# Mutating a minibinder against a pyridoxamine 5'-phosphate oxidase domain protein

The target was the pyridoxamine 5'-phosphate oxidase N-terminal domain-containing protein from Candidatus Gottesmanbacteria.

Target sequence, possibly a single domain of the protein: MNTKNKNIIKDILQATPLLSMASITKDGKSWICTAFYAYDDKLKLYFLTPPTTQHSKNLEKNASVAISVFDTHQNPDDKKRGLQIFGACHKAAGNEIEKGLRIYGKRFVDFGKKILSPEDIEKSKMHSRFYVVVPQKIKIFDELVFGEEIWVTVVI

Starting minibinder: MTDDELKAESRAAHEAAKQGIDPAANFDRAFDLAKALAEKNGITDPEDLVFLFLLIVTGRDQQ

Predicted structure:
């Protein structure tokens, strides 16, 4: 991936910290969820969610995901920008957990107030876990850079 | 690091996090403290390290 395209992707990820993620149910149907996320230099995305959610259960059976990162305040006449990301999502393990904590905690400095429930404190254990999106393909929509209605596709 | 030094450092980390000044330095301070506490207590599970970090920054490790 060239440096220019990587910088455009990072600018969009930085500007829009909420993703929408499509996952596949065990019955082969679509599911959608939203999450605040952080990203690393390899464009992996990190977010927190409980393993007991439907989307977490979906990922146990099928890691394939599609993700949209678009500012919802865009108007039709604006020069639009956003990302469509295709890849796999898994529960963070090993070094991914510390890396997730570093980048997520630095992006959302007060996240602990919302993540730690009273039950988590009582049990001395978090119910949420980091999940990692590993991108395989990214479609970039940036009309200021690429022109009107033009997408640029990057394979990771 | 003694228990008293750990408590004082934890209070300082929590107060800095509450104020929101220099978030990256506040993170590193709290994270280093969480690692020290994990090492002292033989904790190796990364999820327990995340939990310790969150206790420090929210001030709930003082209980």
């Amino acid at each position: 991936m060239n440096t220019k395209n990587k910088n455009i992707i990072k600018d969009i990820l930085q500007a829009t910290p909420l993703l929408s993620m499509a996952s596949i149910t065990k019955d082969g149907k679509s599911w959608i969820c939203t999450a605040f996320y952080a990203y690393d230099d390899k464009l992996k995305l990190y977010f927190l969610t409980p393993p007991t959610t439907q989307h977490s259960k979906n990922l146990e059976k099928n890691a394939s995901v599609a993700i949209s990162v678009f500012d919802t305040h865009q108007n039709p006449d604006d020069k639009k920008r956003g990302l469509q990301i295709f890849g796999a999502c898994h529960k963070a393990a090993g070094n991914e957990i510390e890396k997730g904590l570093r980048i997520y905690g630095k992006r959302f400095v007060d996240f602990g107030k919302k993540i730690l429930s009273p039950e988590d404190i009582e049990k001395s254990k978090m119910h949420s876990r980091f999940y990692v999106v590993v991108p395989q393909k990214i479609k970039i929509f940036d009309e200021l850079v690429f022109g009107e209605e033009i997408w640029v596709t990057v394979v990771i | 690091m003694t228990d008293d030094e750990l408590k004082a450092e934890s209070r300082a980390a929590h107060e800095a996090a509450k104020q929101g000044i220099d978030p990256a330095a506040n993170f590193d301070r709290a994270f280093d403290l969480a690692k020290a506490l994990a090492e002292k207590n033989g904790i190796t599970d990364p999820e327990d390290l995340v939990f310790l970090f969150l206790l420090i920054v929210t001030g709930r490790d003082q209980q």

All structures and effects on binding described here came from computational prediction, not from laboratory experiments.

## E47L

The mutation E47L sharply decreased predicted affinity. In the starting design, E47 on the binder's third helix lay against the target's I97 and R129. With leucine there, the binder could not be placed reliably. Leucine is a reasonable neighbor for isoleucine but offers no charge to complement arginine, which may explain the loss. The starting sequence remained the working design.

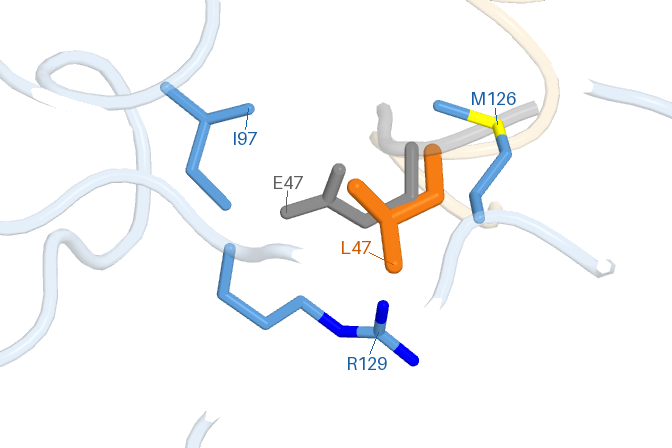
E47L near the target's I97, M126 and R129, with the old side chain in gray, the new one in orange and target residues in blue. In every panel, a dashed line is a polar contact in that particular model; the discussion ignores those that don't recur across predictions.

## A24D

A24D made a much poorer predicted binder and was dropped. A24, on the binder's second helix, had only grazed the target's K106. An aspartate might in principle pair with that lysine, but no dependable complex emerged. So marginal an original contact did little to explain the result.

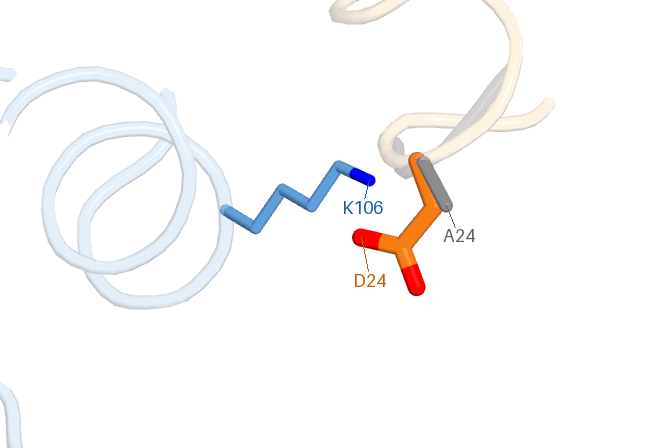
A24D beside the target's K106, with the variant superimposed on the earlier design's pose.

## P23W and F51I

Together, P23W and F51I were predicted to impair binding severely. P23, on the binder's second helix, had touched the target's V109, while F51, on the third, had spread across the target's L116, D120, S124, K125 and M126. The double mutant had no well-defined binding position and was discarded. Isoleucine may have covered that broad patch less well than a flat ring, or tryptophan may have been too bulky in place of proline. The two effects could not be separated.

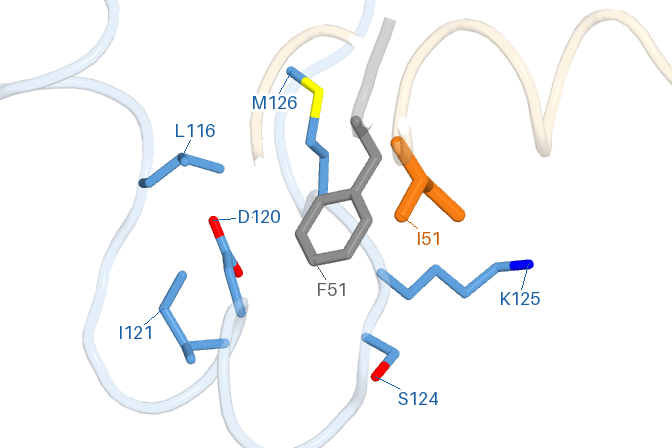
F51I among the target's L116, D120, I121, S124, K125 and M126, with the variant laid over the earlier design's pose.

## K35N

Predicted affinity fell steeply with K35N. From the binder's second helix, K35 had formed a salt bridge with the target's E98. Asparagine is shorter and neutral, so it could not reproduce that pairing, a possible reason why the docking became uncertain. The working design kept its lysine.

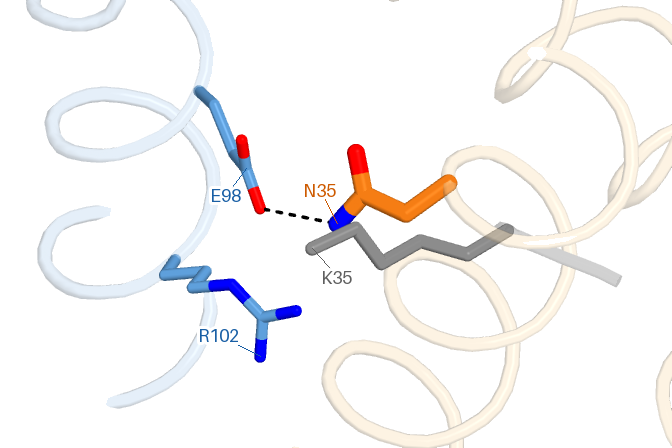
K35N next to the target's E98 and R102.

## D28N

D28N was also a far poorer predicted binder. D28, on the same binder helix, had made salt bridges with the target's R102 and K106, and the mutant gave no trustworthy arrangement of the two chains. Because asparagine preserves nearly the whole shape of aspartate while removing its charge, the result suggested that negative charge mattered opposite these basic residues. Aspartate was retained.

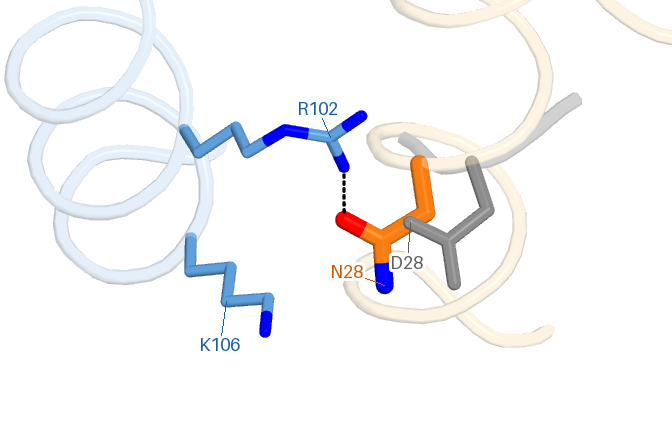
D28N facing the target's R102 and K106.

## F27W

Enlarging the ring with F27W greatly decreased predicted affinity. F27, on the binder's second helix, had rested on a target helix at L101, R102, G105 and K106. Glycine has no side chain and leaves a shallow hollow where a ring can lie close to the backbone. Tryptophan may have been too large for that space, although its placement was too uncertain to show a clash. The mutation was not kept.

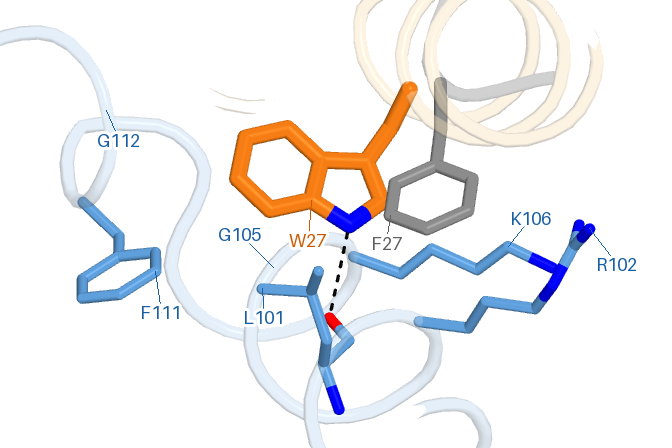
F27W with the target's L101, R102, G105, K106, F111 and G112.

## A8R and L37A

The combination of A8R and L37A increased predicted affinity. Neither position, on the binder's first and second helices respectively, made steady contact with the target before or after mutation. Elsewhere, the binder's T58 gained contact with the target's K113. The binder's F27 and D28 both lost their interactions with the target's K106, and its K35 lost the salt bridge to the target's E98.

These contacts did not explain the gain. An indirect effect on the binder's fold was possible, but neither mutation could be credited alone. Both were carried into the new working design.

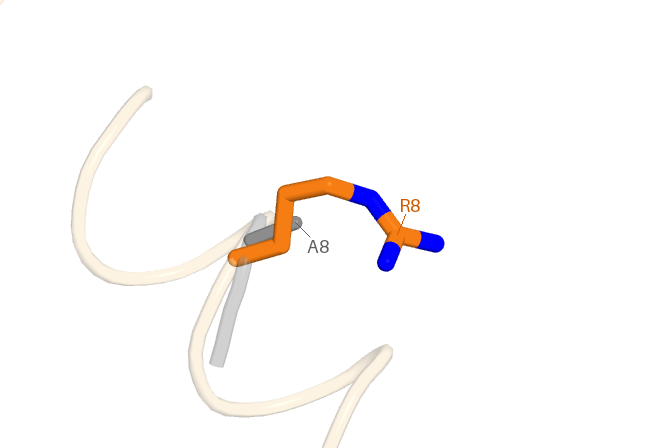
A8R on the binder, with no target residue near enough to be drawn.

## F51R

With F51R, predicted affinity fell markedly. The binder's phenylalanine had covered the target's L116, D120, S124, K125 and M126. Arginine kept only M126 from that set and reached the target's E122, forming a salt bridge as the whole binder shifted. The binder's F27 and D28 regained the target's K106, and its D32 paired with the target's R102, but its L54 and T58 parted from the target's M126 and K113, respectively.

The added ion pairs apparently could not compensate for the loss of broad aromatic packing, a reading also compatible with the earlier design containing F51I. The working design was unchanged.

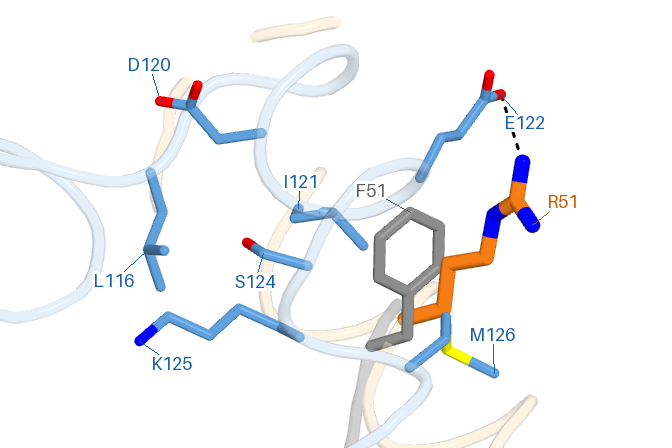
F51R among the target's L116, D120, I121, E122, S124, K125 and M126.

## F31L

F31L produced a better predicted binder. On the binder's second helix, F31 had lain against the target's E98 and L101, whereas leucine leaned on the target's R102. The binder's F27 and D28 recovered their interactions with the target's K106, and its K35 again bridged to the target's E98, although its T58 lost the target's K113.

Leucine is smaller than phenylalanine and can pack along the hydrocarbon stem of an arginine. Its particular shape may have let the two helices settle with their charges better aligned. F31L joined A8R and L37A in the working design.

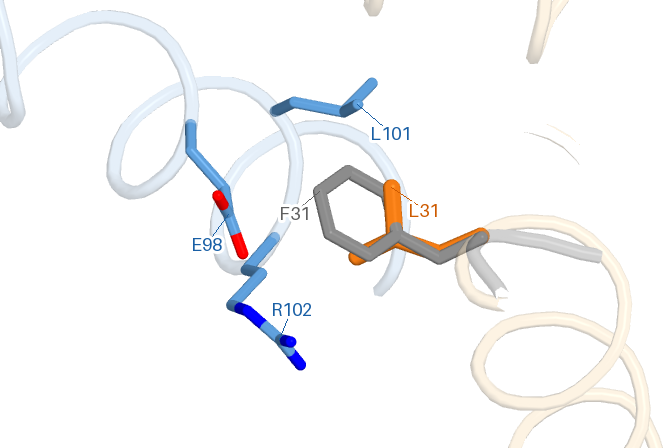
F31L opposite the target's E98, L101 and R102.

## L49N

L49N was predicted to impair binding strongly. L49, on the binder's third helix, had merely brushed the target's E98, yet the mutant could not be docked with any certainty. The direct contact seemed too slight to account for this. Asparagine is polar and less favorable in a helix than leucine, so it may have disturbed the binder's own structure. Leucine stayed.

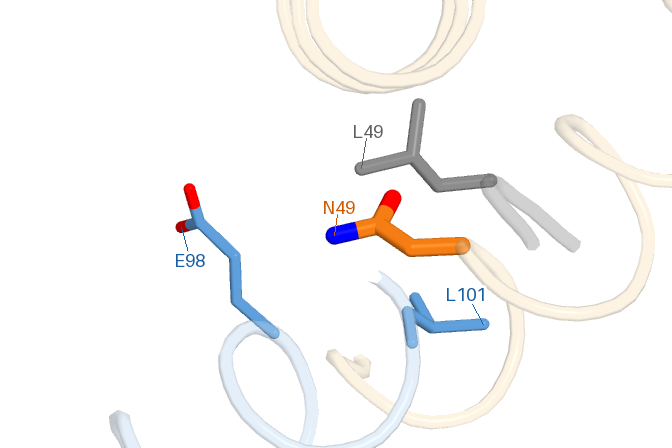
L49N near the target's E98 and L101.

## K35S and F53Y

Pairing K35S with F53Y caused a large decrease in predicted affinity. The binder's K35 had bridged to the target's E98, despite lying near the like charge of the target's R102. F53, on the binder's third helix, had made nonpolar contact with the target's L101. Serine removed the charge, as asparagine had earlier, while tyrosine added a hydroxyl in a hydrophobic setting. Either could have left the complex as ill-defined as it was, and neither was adopted.

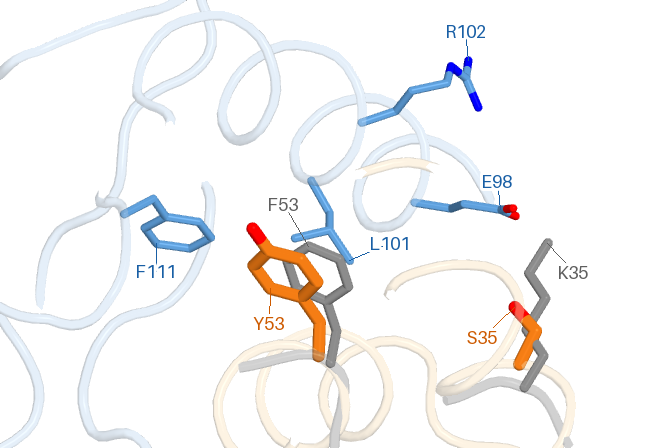
F53Y and K35S with the target's E98, L101, R102 and F111.

## E47L alongside A8R, F31L and L37A

Introduced into the updated working design, E47L again gave a much poorer predicted binder. In this background the binder's E47 had formed a salt bridge with the target's R129, besides touching that residue and I97. Leucine once more left the binding position unresolved and was rejected. The same result in both backgrounds strengthened the inference that a hydrophobic side chain could not stand in for the carboxylate.

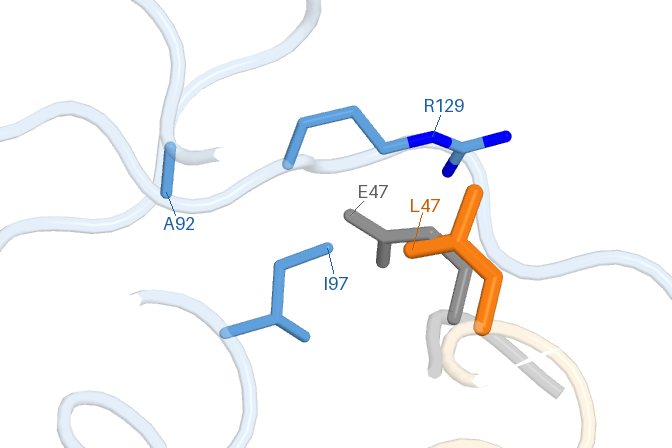
E47L beside the target's A92, I97 and R129.

## F27D

Predicted affinity dropped sharply when F27D was introduced. The binder's F27 had still been seated on the target's L101, R102, G105 and K106, and without it no credible complex was obtained. Aspartate might seem suited to the basic residues there, but it cannot replace a ring's nonpolar surface. Taken with F27W, this suggested a site sensitive to both size and chemistry. Phenylalanine was kept.

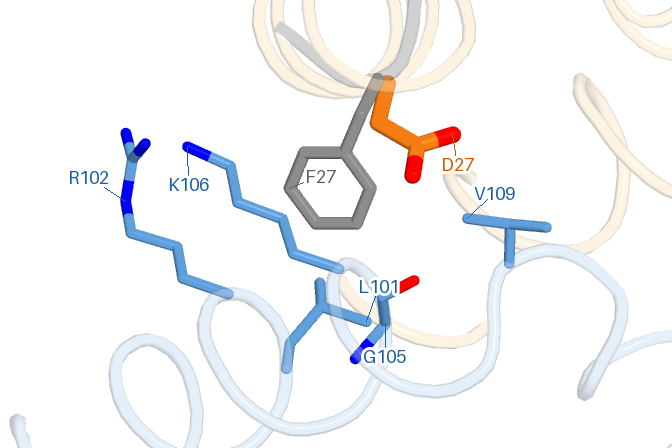
F27D near the target's L101, R102, G105, K106 and V109, with the variant overlaid on the earlier design's pose.

## L31I and E47H

L31I and E47H together were predicted to impair binding substantially. The binder's residue 31 moved its contact from the target's R102 to L101. Histidine at binder position 47 still touched the target's I97 and R129 but formed no salt bridge. The binder's L49 and F53 also picked up contacts with the target's E98 and F111, respectively.

The missing charge was a plausible cause, given the E47L results, but isoleucine branches closer to the backbone than leucine and could also have altered the fit. Both mutations were set aside.

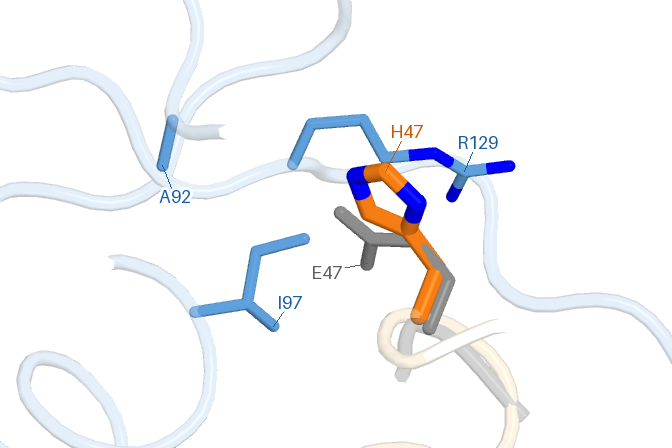
E47H with the target's A92, I97 and R129.

## E47G

Removing the side chain through E47G greatly decreased predicted affinity. The binder's glycine left the target's I97 and hardly reached R129, which paired with the binder's D45 instead. Farther away, the binder's F27 and D28 lost the target's K106, and its L31 lost the target's R102.

A neighboring acid thus did not rescue the design, perhaps because glutamate supplied packing as well as charge. Glycine may also have loosened the helix. E47 remained in the working design.

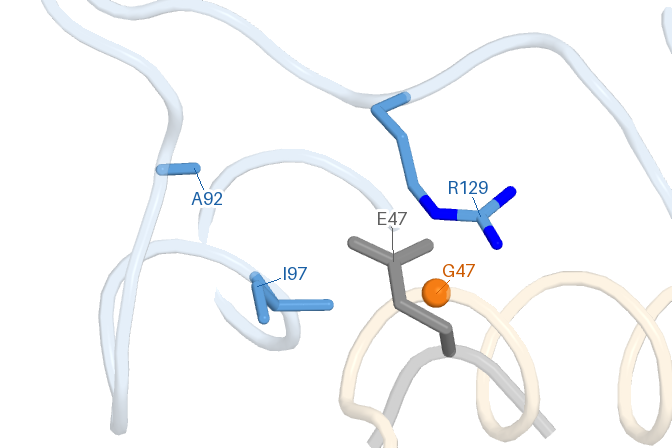
E47G near the target's A92, I97 and R129.

## K35R and E47F

The design carrying K35R and E47F was a far poorer predicted binder, and it was not pursued. The binder's K35 and E47 had formed salt bridges with the target's E98 and R129, respectively, whereas the mutant had no reliable binding mode. Arginine preserved the positive charge, though as a bulkier group near the target's R102. Phenylalanine removed the negative charge, like every other replacement at position 47. That loss may have been enough, so the effect of K35R itself remained unknown.

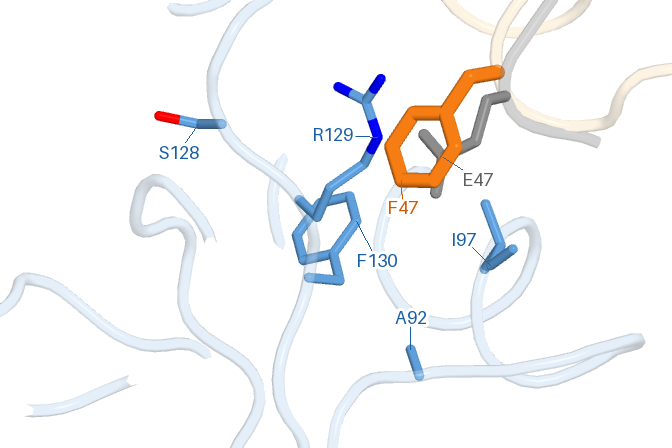
E47F among the target's A92, I97, S128, R129 and F130.

## K7I

Predicted affinity rose sharply with K7I. Position 7, on the binder's first helix, had no sustained contact with the target as either lysine or isoleucine. Farther along that helix, however, H14 and K18 came to rest on the target's V109, and H14 formed a hydrogen bond to its backbone. The binder's F27 gave up its contact with the target's L101.

The benefit therefore appeared to be indirect. A hydrophobic residue may have changed how the first helix packed within the binder, presenting it to the target's loop. K7I was carried forward.

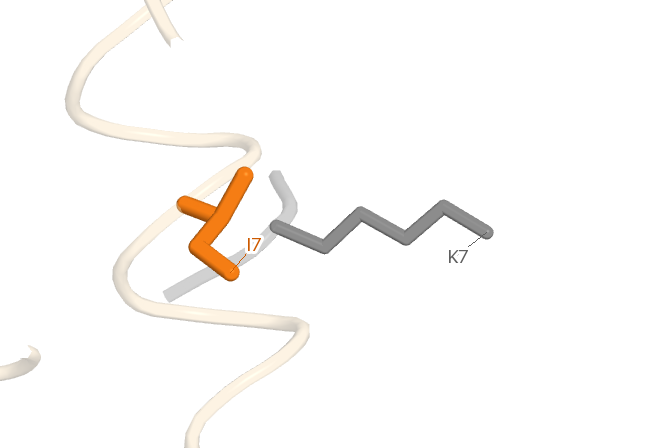
K7I with the old binder superimposed on the new pose, and no target residue close enough to be drawn.

## The resulting design

The best design overall contained K7I, A8R, F31L and L37A. It was a far better predicted binder than the starting sequence, and its interface was modelled with confidence.

Final sequence: MTDDELIRESRAAHEAAKQGIDPAANFDRALDLAKAAAEKNGITDPEDLVFLFLLIVTGRDQQ

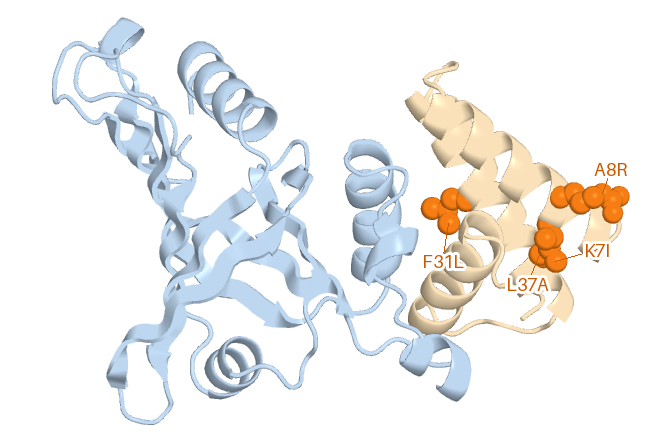
The whole final complex, with the target in pale blue, the binder in pale orange and side chains that differ from the start as orange spheres.

## What the target asks of a binder

The predictions favored nonpolar packing flanked by complementary charges. On the binder's second helix, they favored phenylalanine at 27, lying over the target's G105 between R102 and K106, and leucine at 31, which finally touched the target's L101 and R102. Aspartate at binder position 28 complemented the target's R102 and K106, and lysine at 35 met the target's E98. The binder's D32 also paired with R102, although it was never mutated.

On the third helix, the predictions favored glutamate at 47 against the target's I97 and R129, and phenylalanine at 51 across the target's L116, S124, K125 and M126. The binder's P46, V50, F53, L54 and T58 extended the packing, and its R60 hydrogen-bonded to the backbone of the target's L116, though none of these was tested alone. On the first helix, H14 and K18 engaged the target's V109, with K18 also bridging to D110.

The predictions argued against neutralizing binder positions 28, 35 or 47, enlarging the ring at 27, or replacing the rings at 27 or 51 with charged groups. They also disfavored aspartate at 24 and asparagine at 49, where the original residues scarcely met the target. What they favored was preserving the central rings and charge pairs, using leucine in place of the ring at 31, and making changes away from the interface, most clearly isoleucine at 7, that may have helped the binder present its helices.